Client: The target is a bacterial Fic family protein, possibly just one domain of it.

Target sequence: MEHTDPDTDPVQKLLYVFREKPEQGIADPMKALGLSHKPTFRRNYLNPALSQGYLERTIPDKPNSPAQKYRLTGKGRQLIH

Starting nanobody: QVQLVESGGGLVQPGGSLRLSCAASGFTISDYNLYWVRQAPGKGPEWLSHMLRGDSEGKYTDSVKGRFTISRDNAKNTLYLQMNSLKPDDTAVYYCVADKGYYPSPIYWGQGTQVTVSS

Backbone model:
Amino acid sequence: MEHTDPDTDPVQKLLYVFREKPEQGIADPMKALGLSHKPTFRRNYLNPALSQGYLERTIPDKPNSPAQKYRLTGKGRQLIH
Amino acid sequence: QVQLVESGGGLVQPGGSLRLSCAASGFTISDYNLYWVRQAPGKGPEWLSHMLRGDSEGKYTDSVKGRFTISRDNAKNTLYLQMNSLKPDDTAVYYCVADKGYYPSPIYWGQGTQVTVSS
Repeated sequence: MEHTDPDTDPVQKLLYVFREKPEQGIADPMKALGLSHKPTFRRNYLNPALSQGYLERTIPDKPNSPAQKYRLTGKGRQLIH
Repeated sequence: QVQLVESGGGLVQPGGSLRLSCAASGFTISDYNLYWVRQAPGKGPEWLSHMLRGDSEGKYTDSVKGRFTISRDNAKNTLYLQMNSLKPDDTAVYYCVADKGYYPSPIYWGQGTQVTVSS
């Protein structure tokens, strides 16, 4: 299967941040990744991780909630194991 | 207790269709992340499709996109995989998988159902 280098794959980089703190908002992951532009983080990191099923929303019925956090799914945990 | 029981596997000719069912007990399926995973002989598991908690639509890996459809029926507490245009390469044991998505929750697996696509 396709091998992904963590240094070049935004999704894998993001999942490793969540390995240390499995449930968090966007501020701490953005800081850990050296990013300051929220739309870039959402488009290239967060949204692909959600779409691929590696992260989930903690409040999925209110996607735009200001209390929204994200966490590793079982699939995400197995990828970065 | 969470239990997942797959059914609907069998022998089918290439180009045929099957619908797999996964009956869940001990929990409400809309509260869980739900997946279909297959494992062919001599290969690692392939995560085919999912509906994360709160999703209304499924997501798919490229190998099955357009041919397979994941769905759930909350009234019957059952997850489905509709499999169309089946190919010999789809031959595998198919597993229903669930997790709650909070750390550290277990990942629950069914026992699997065999699908064989052969002339």

Consultant: Nothing here has been assayed, so every structure and every effect on binding is a model's prediction.

Client: The first step is Lys100Gly in the binder's CDR3, numbering sequentially along each chain. The lysine only grazes the target's Glu56 and Arg71. Is the variant likely to gain or lose affinity?

Consultant: It is predicted to gain affinity, and becomes the template, the design on which further mutations are made. Gly100 still grazes Glu56, while the binder's Tyr102 stops resting against Arg71. Removing a positive charge near that arginine may help, as may glycine's freedom to bend the loop.

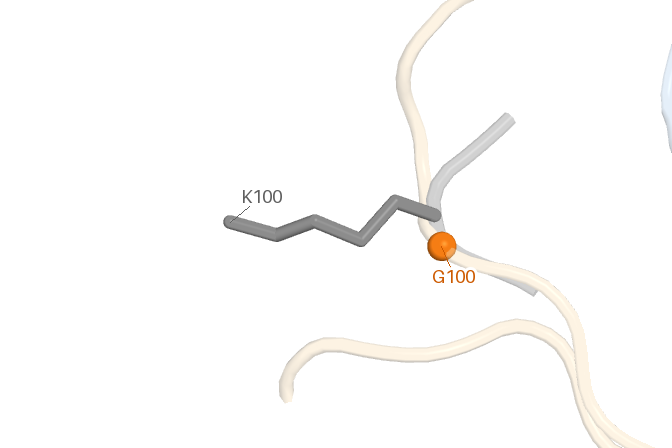
Lys100Gly, with no target residue near enough to draw; in all close-ups the old side chain is gray, the new one orange and target residues blue. The close-ups each come from a single predicted structure, whose polar contacts are dashed; some don't hold up in repeat predictions, and the text doesn't count them.

Client: Next come Leu52Asn in CDR2 and Tyr103Trp in CDR3. The leucine lies against the target's Gly53 and Glu56, the tyrosine against its Pro22 and Arg77. What happens to predicted affinity?

Consultant: It falls sharply, and the model cannot place the binder reliably. Asparagine may be too polar to replace leucine, or tryptophan too bulky to replace tyrosine, but the two effects cannot be separated.

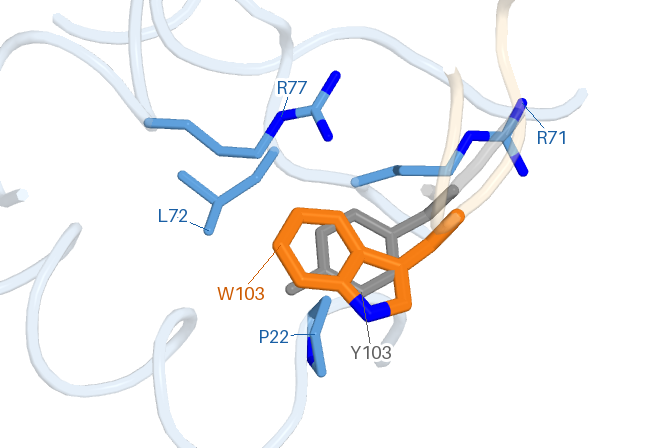
Tyr103Trp beside the target's Pro22, Arg71, Leu72 and Arg77.

Client: The binder's Arg53, in CDR2, forms a salt bridge with the target's Glu56 and leans on its Pro60, though it also sits near the like-charged Arg71. What does Arg53Ser do to binding?

Consultant: It greatly weakens predicted binding, and no dependable docking emerges. Serine has neither the charge to pair with Glu56 nor much reach toward Pro60. Those losses probably outweigh any relief from repulsion by Arg71.

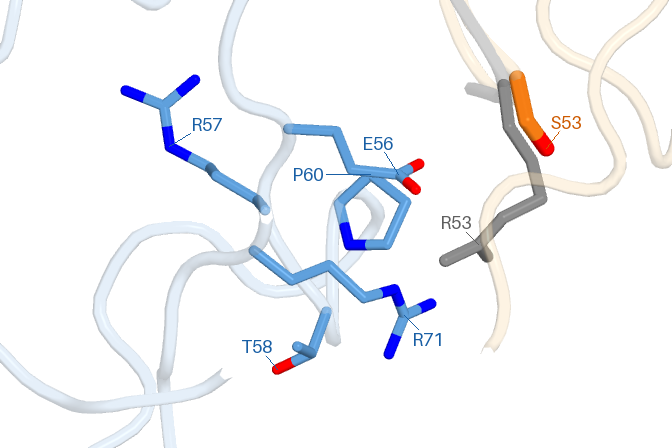
Arg53Ser, overlaid on the template's pose, with the target's Glu56, Arg57, Thr58, Pro60 and Arg71.

Client: Now Leu52Ile with Tyr102Ser. Leu52 covers the target's Gly53 and Glu56, while Tyr102 in CDR3 only brushes its Glu56, Arg71 and Arg77. My colleague thinks this variant binds more poorly than the template. Is that true?

Consultant: No, it is predicted to bind more strongly, and both mutations enter the template. Ile52 keeps the leucine's contacts, and Ser102 makes no lasting ones. The binder's Tyr103 trades Arg77 for Arg71, and its Gly101 loses a backbone hydrogen bond to Arg71. Isoleucine may fit more snugly, or shedding a little-used ring may let CDR3 settle; neither mutation can take the credit alone.

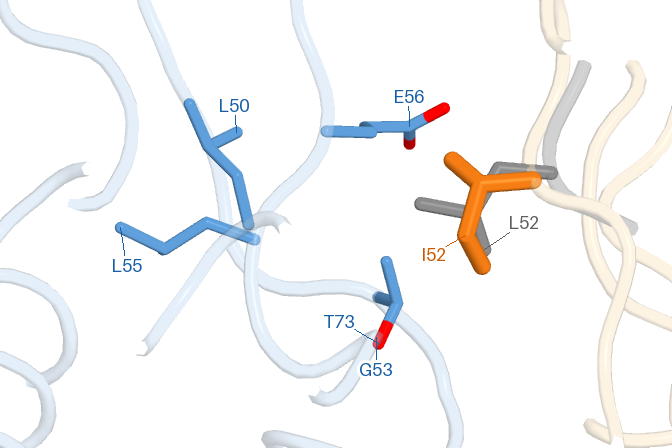
Leu52Ile among the target's Leu50, Gly53, Leu55, Glu56 and Thr73.

Client: The binder's Tyr35, in CDR1, rests on the target's Lys75. Would you expect Tyr35Phe to gain or lose affinity?

Consultant: I would expect a gain, and this variant becomes the template. Phe35 still rests on Lys75, and the binder's Asp99 picks up a contact with the target's Thr73. The ring seems to be the useful part, since it can lie along a lysine's hydrocarbon stem. The hydroxyl has no evident partner on the target and may have been costly to bury.

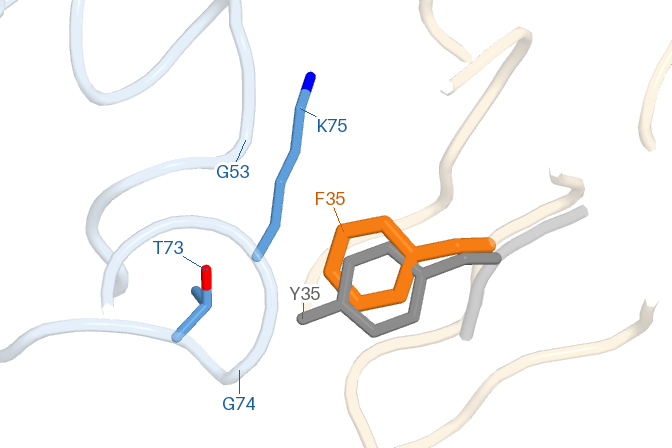
Tyr35Phe with the target's Gly53, Thr73, Gly74 and Lys75.

Client: The next step combines Ile52Leu with Ser105Asp in CDR3. Ile52 touches the target's Gly53 and Glu56, and Ser105 hydrogen-bonds through its backbone to the target's Arg77. What happens to affinity?

Consultant: Predicted affinity falls. Both positions keep their contacts, but Asp105 forms no salt bridge with Arg77. The binder's Arg53 loses its contact with Pro60 and a hydrogen bond it makes in the template to the backbone of the target's Arg57, while Tyr103 moves from Arg71 back to Arg77. The loosening around Arg53 may explain the drop, and either mutation could cause it.

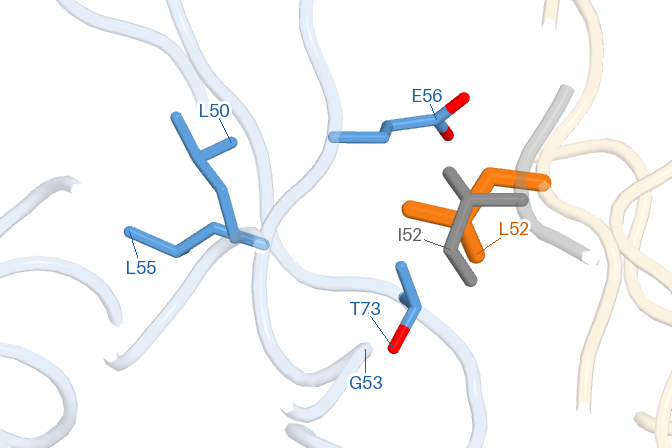
Ile52Leu among the target's Leu50, Gly53, Leu55, Glu56 and Thr73.

Client: What does Ser105Thr alone do to binding, given that serine's backbone bond to the target's Arg77?

Consultant: It weakens binding in the prediction. The backbone bond survives, and the binder's Tyr103 even adds a contact with Arg77, so the contacts do not explain the loss. Perhaps this part of the loop is most comfortable with a small, unbranched, neutral side chain.

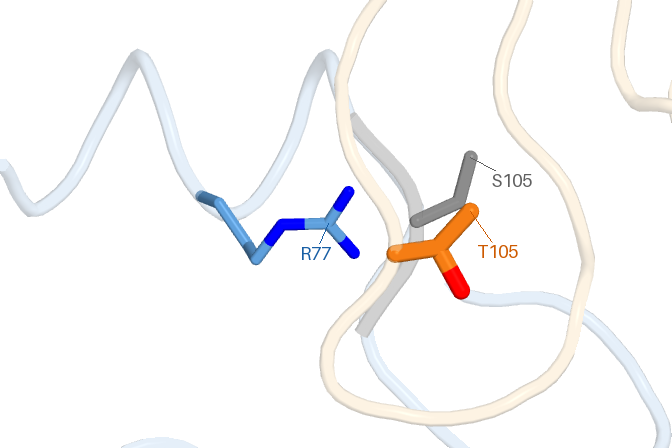
Ser105Thr next to the target's Arg77.

Client: In the template, Tyr103 lies against the target's Pro22 and Arg71. My colleague expects Tyr103Met to bind more poorly. What is your opinion?

Consultant: The prediction agrees with your colleague. Met103 keeps Pro22 but loses Arg71, although the binder's Gly101 regains its backbone bond to that arginine. A flat aromatic ring pairs well with both a proline ring and an arginine side chain, and a flexible methionine probably cannot serve both.

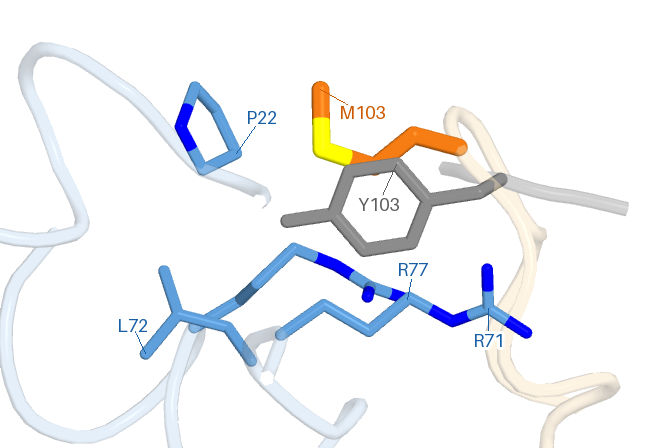
Tyr103Met beside the target's Pro22, Arg71, Leu72 and Arg77.

Client: Consider Ile52Tyr, where the binder's isoleucine sits on the target's Gly53 and Glu56. Is affinity likely to rise or fall?

Consultant: It is likely to fall steeply, and the model finds no convincing arrangement for the complex. Because glycine has no side chain, the binder lies close to the target's backbone here. That probably leaves room for a compact aliphatic group but not for a tyrosine ring.

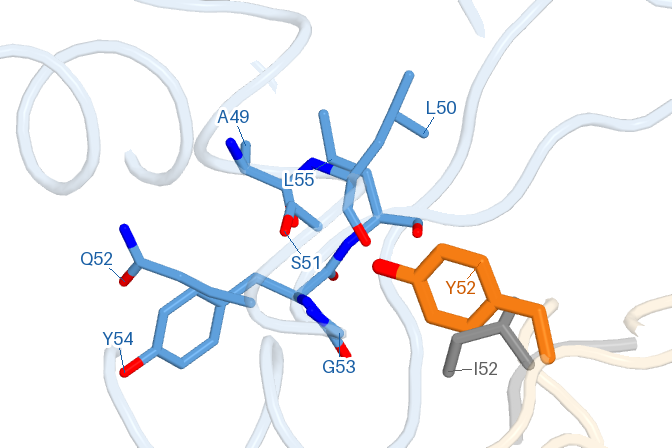
Ile52Tyr, overlaid on the template's pose, with the target's stretch from Ala49 to Leu55.

Client: The binder's Asn33, in CDR1, hydrogen-bonds to the target's Glu56. What happens to affinity when Asn33Ser is introduced?

Consultant: Computed affinity drops a long way, even though Ser33 keeps that bond. Other contacts reshuffle: the binder's Phe35 reaches the target's Thr73, Arg53 bonds to the backbone of Thr58, and Gly101 bonds to Arg71. Meanwhile the binder's Asp99 moves away from Glu56 and stops nestling against Gly74, and Tyr103 leaves Arg71. The shorter serine may pull the interface out of position to reach Glu56, but these changes do not clearly account for so large a loss.

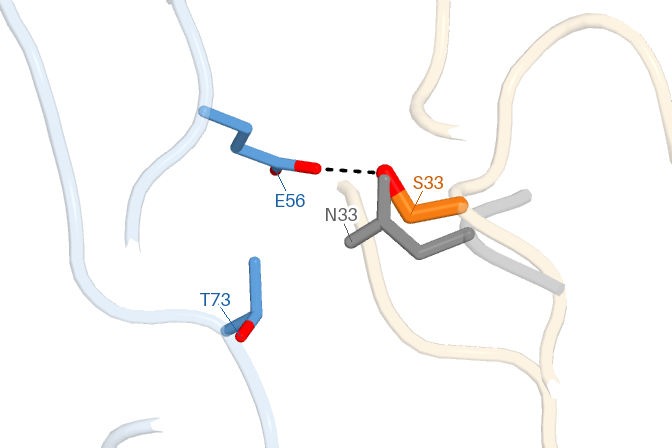
Asn33Ser with the target's Glu56 and Thr73.

Client: What does Tyr103Leu do to binding? It replaces the binder's ring that spans the target's Pro22 and Arg71.

Consultant: It is predicted to weaken binding. Leu103 loses Pro22 and makes only glancing contact with the target's Glu23 and Arg71. Together with the methionine result, this suggests that hydrophobicity is not enough here, and that tyrosine's reach and flat face matter.

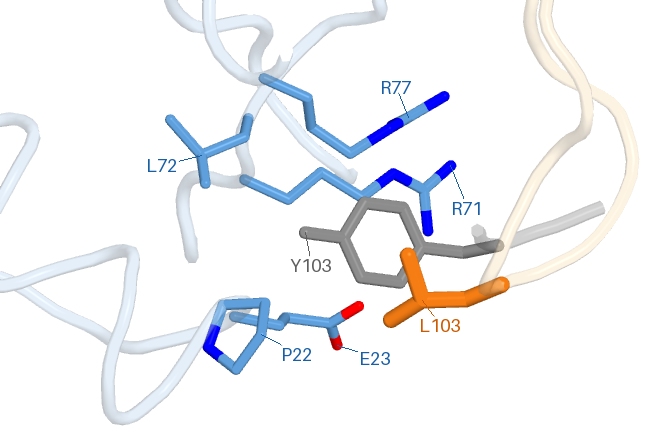
Tyr103Leu with the target's Pro22, Glu23, Arg71, Leu72 and Arg77.

Client: Next is Arg53Pro. The template's arginine pairs with the target's Glu56, bonds to the backbone of Arg57 and leans on Pro60, close to Arg71. Is my colleague right that the variant binds more poorly?

Consultant: Yes, and by a wide margin in the prediction. Pro53 merely skims Pro60, both polar interactions vanish, and the binder's neighboring Ile52 loses contact with Glu56. Proline is short and cannot donate a hydrogen bond, and its rigid backbone may also distort CDR2.

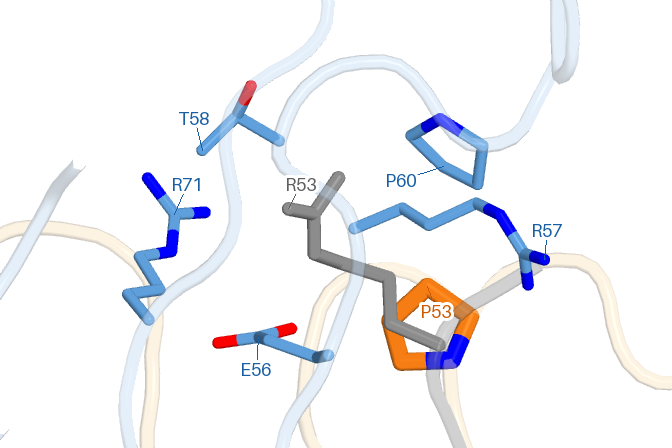
Arg53Pro with the target's Glu56, Arg57, Thr58, Pro60 and Arg71.

Client: Assess Arg53Trp, which replaces that same link to the target's Glu56, Arg57 and Pro60. Does it gain or lose affinity?

Consultant: It likely loses affinity, though less than with serine or proline. Trp53 lies against the target's Thr58 and Pro60, but the salt bridge and the bond to Arg57 are gone. The binder's Asp99 also draws away from Glu56 and Thr73. The large ring seems to recover some surface contact without making up for the polar interactions.

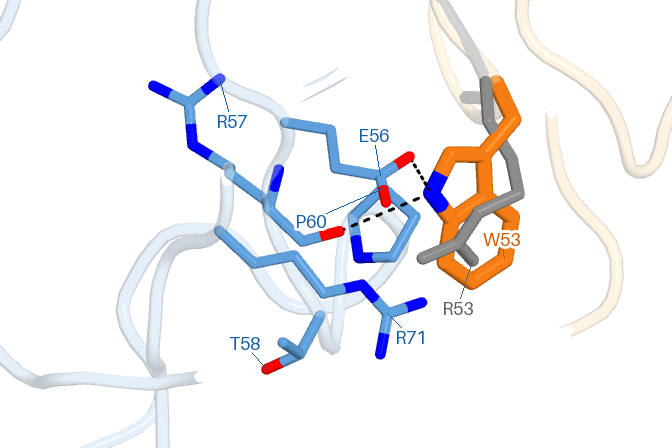
Arg53Trp with the target's Glu56, Arg57, Thr58, Pro60 and Arg71.

Client: Now Phe35Arg with Tyr103Asp. The binder's Phe35 rests on the target's Lys75, and Tyr103 on its Pro22 and Arg71. What happens to affinity?

Consultant: The predicted fall is severe, with no trustworthy bound structure. Arg35 would put a positive charge beside Lys75, and Asp103 would give up the ring's broad contact, whatever attraction it has for nearby arginines. Either could be enough.

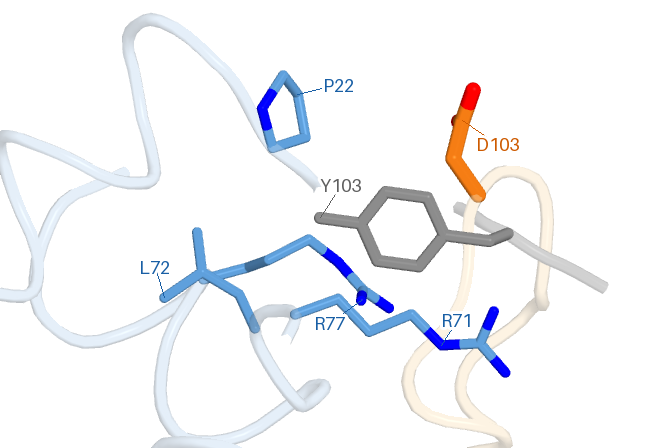
Tyr103Asp, overlaid on the template's pose, with the target's Pro22, Arg71, Leu72 and Arg77.

Client: What do Ile52Asp and Arg53Lys together do to binding? Both original residues touch the target's Glu56, with Ile52 also on Gly53 and Arg53 also on Arg57 and Pro60.

Consultant: They weaken modelled binding drastically, and the binder's position becomes uncertain. Asp52 would replace a nonpolar contact with a negative charge beside Glu56. Lysine keeps arginine's charge but has fewer ways to hydrogen-bond. This pair cannot tell us whether lysine alone would be tolerated.

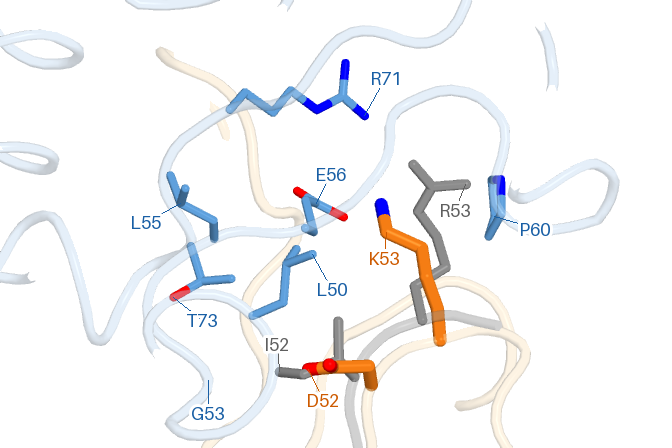
Ile52Asp and Arg53Lys, overlaid on the template's pose, with target residues including Gly53, Glu56, Pro60 and Arg71.

Client: Take Pro104Glu with Ser105Ile in CDR3. The proline lightly touches the target's Arg77, and the serine bonds to it through the backbone. My colleague suspects poorer binding than the template. Do you agree?

Consultant: Yes, predicted binding is much poorer. Glu104 finds no steady partner, and Ile105 only grazes Arg77, without the backbone bond. Over in CDR2, Ile52 loses the target's Glu56, and Arg53 loses its Arg57 and Pro60. Removing proline's rigidity or adding isoleucine's bulk may reshape CDR3 and shift the whole binder.

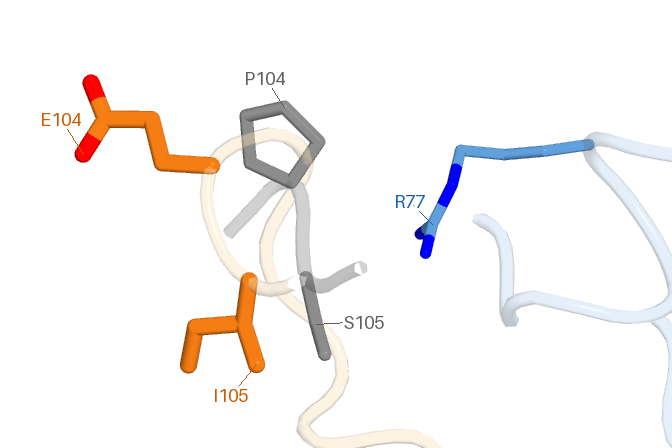
Pro104Glu and Ser105Ile near the target's Arg77.

Client: Is Arg53Gln likely to gain or lose affinity? Again the arginine's partners are the target's Glu56, Arg57 and Pro60, with Arg71 nearby.

Consultant: It is likely to lose affinity. Gln53 keeps the Pro60 contact but neither the salt bridge nor the bond to Arg57. Like tryptophan, it fares less badly than serine or proline, which suggests that reaching Pro60 is worth something while arginine's charged tip supplies the rest.

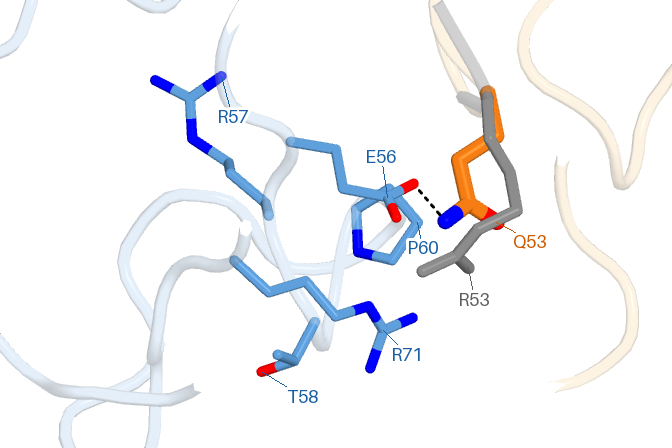
Arg53Gln with the target's Glu56, Arg57, Thr58, Pro60 and Arg71.

Client: What happens to affinity with Arg53Met and Lys59Thr, both in CDR2? Arg53 holds the target's Glu56, Arg57 and Pro60, whereas Lys59 just brushes its Ser51.

Consultant: Predicted affinity falls heavily, and the model settles on no reliable complex. Methionine is long but cannot form the salt bridge. Since other uncharged residues with reach lose less, Lys59Thr may contribute too, but it never appears alone.

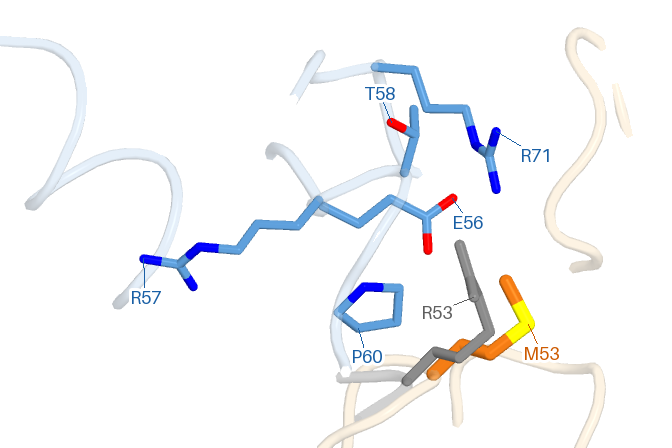
Arg53Met with the target's Glu56, Arg57, Thr58, Pro60 and Arg71.

Client: Which design comes out best overall?

Consultant: The template carrying Tyr35Phe, Leu52Ile, Lys100Gly and Tyr102Ser. It is predicted to bind far better than the starting nanobody, and its interface is modelled with confidence.

Final sequence: QVQLVESGGGLVQPGGSLRLSCAASGFTISDYNLFWVRQAPGKGPEWLSHMIRGDSEGKYTDSVKGRFTISRDNAKNTLYLQMNSLKPDDTAVYYCVADGGSYPSPIYWGQGTQVTVSS

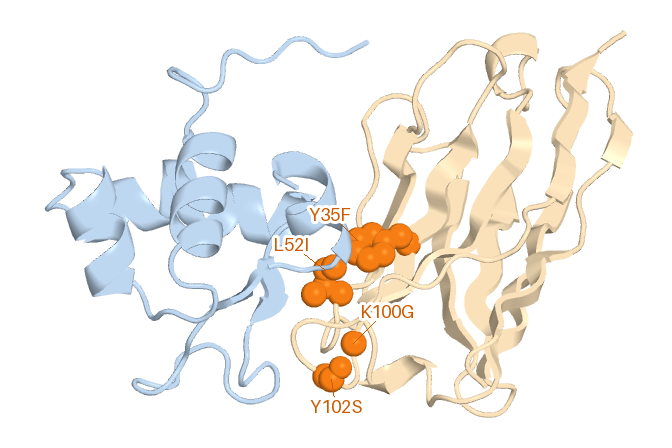
The final complex, with the target pale blue, the binder pale orange and the side chains that differ from the start as orange spheres.

Client: So what does this target want from a binder?

Consultant: The predictions favor three binder residues gathered around the target's Glu56: Asn33 for a hydrogen bond, a compact hydrophobic Ile52 that also covers Gly53, and Arg53 for a salt bridge and its reach to Arg57 and Pro60. They also favor two aromatic rings, Phe35 against the target's Lys75 and Tyr103 across its Pro22 and Arg71. In CDR3 they prefer glycine at 100 and Ser105 with its backbone bond to Arg77. Ser102 is acceptable, though its benefit cannot be separated from that of Ile52.

The binder's Trp47, His50, Asp99 and Ile107 complete the interface, His50 along the target's Ser51 to Gly53 and the others between its Thr73 and Gln78. They are never mutated, so their preferences are unknown.

The predictions argue against replacing Arg53, shortening Asn33, putting a large ring at 52, swapping Tyr103 for a nonaromatic chain or enlarging Ser105. Polar residues at 52 and new charges at 35, 103, 104 or 105 also fare poorly, though only in combination with other mutations. The favored designs keep the main contacts and trim groups that do little at the interface.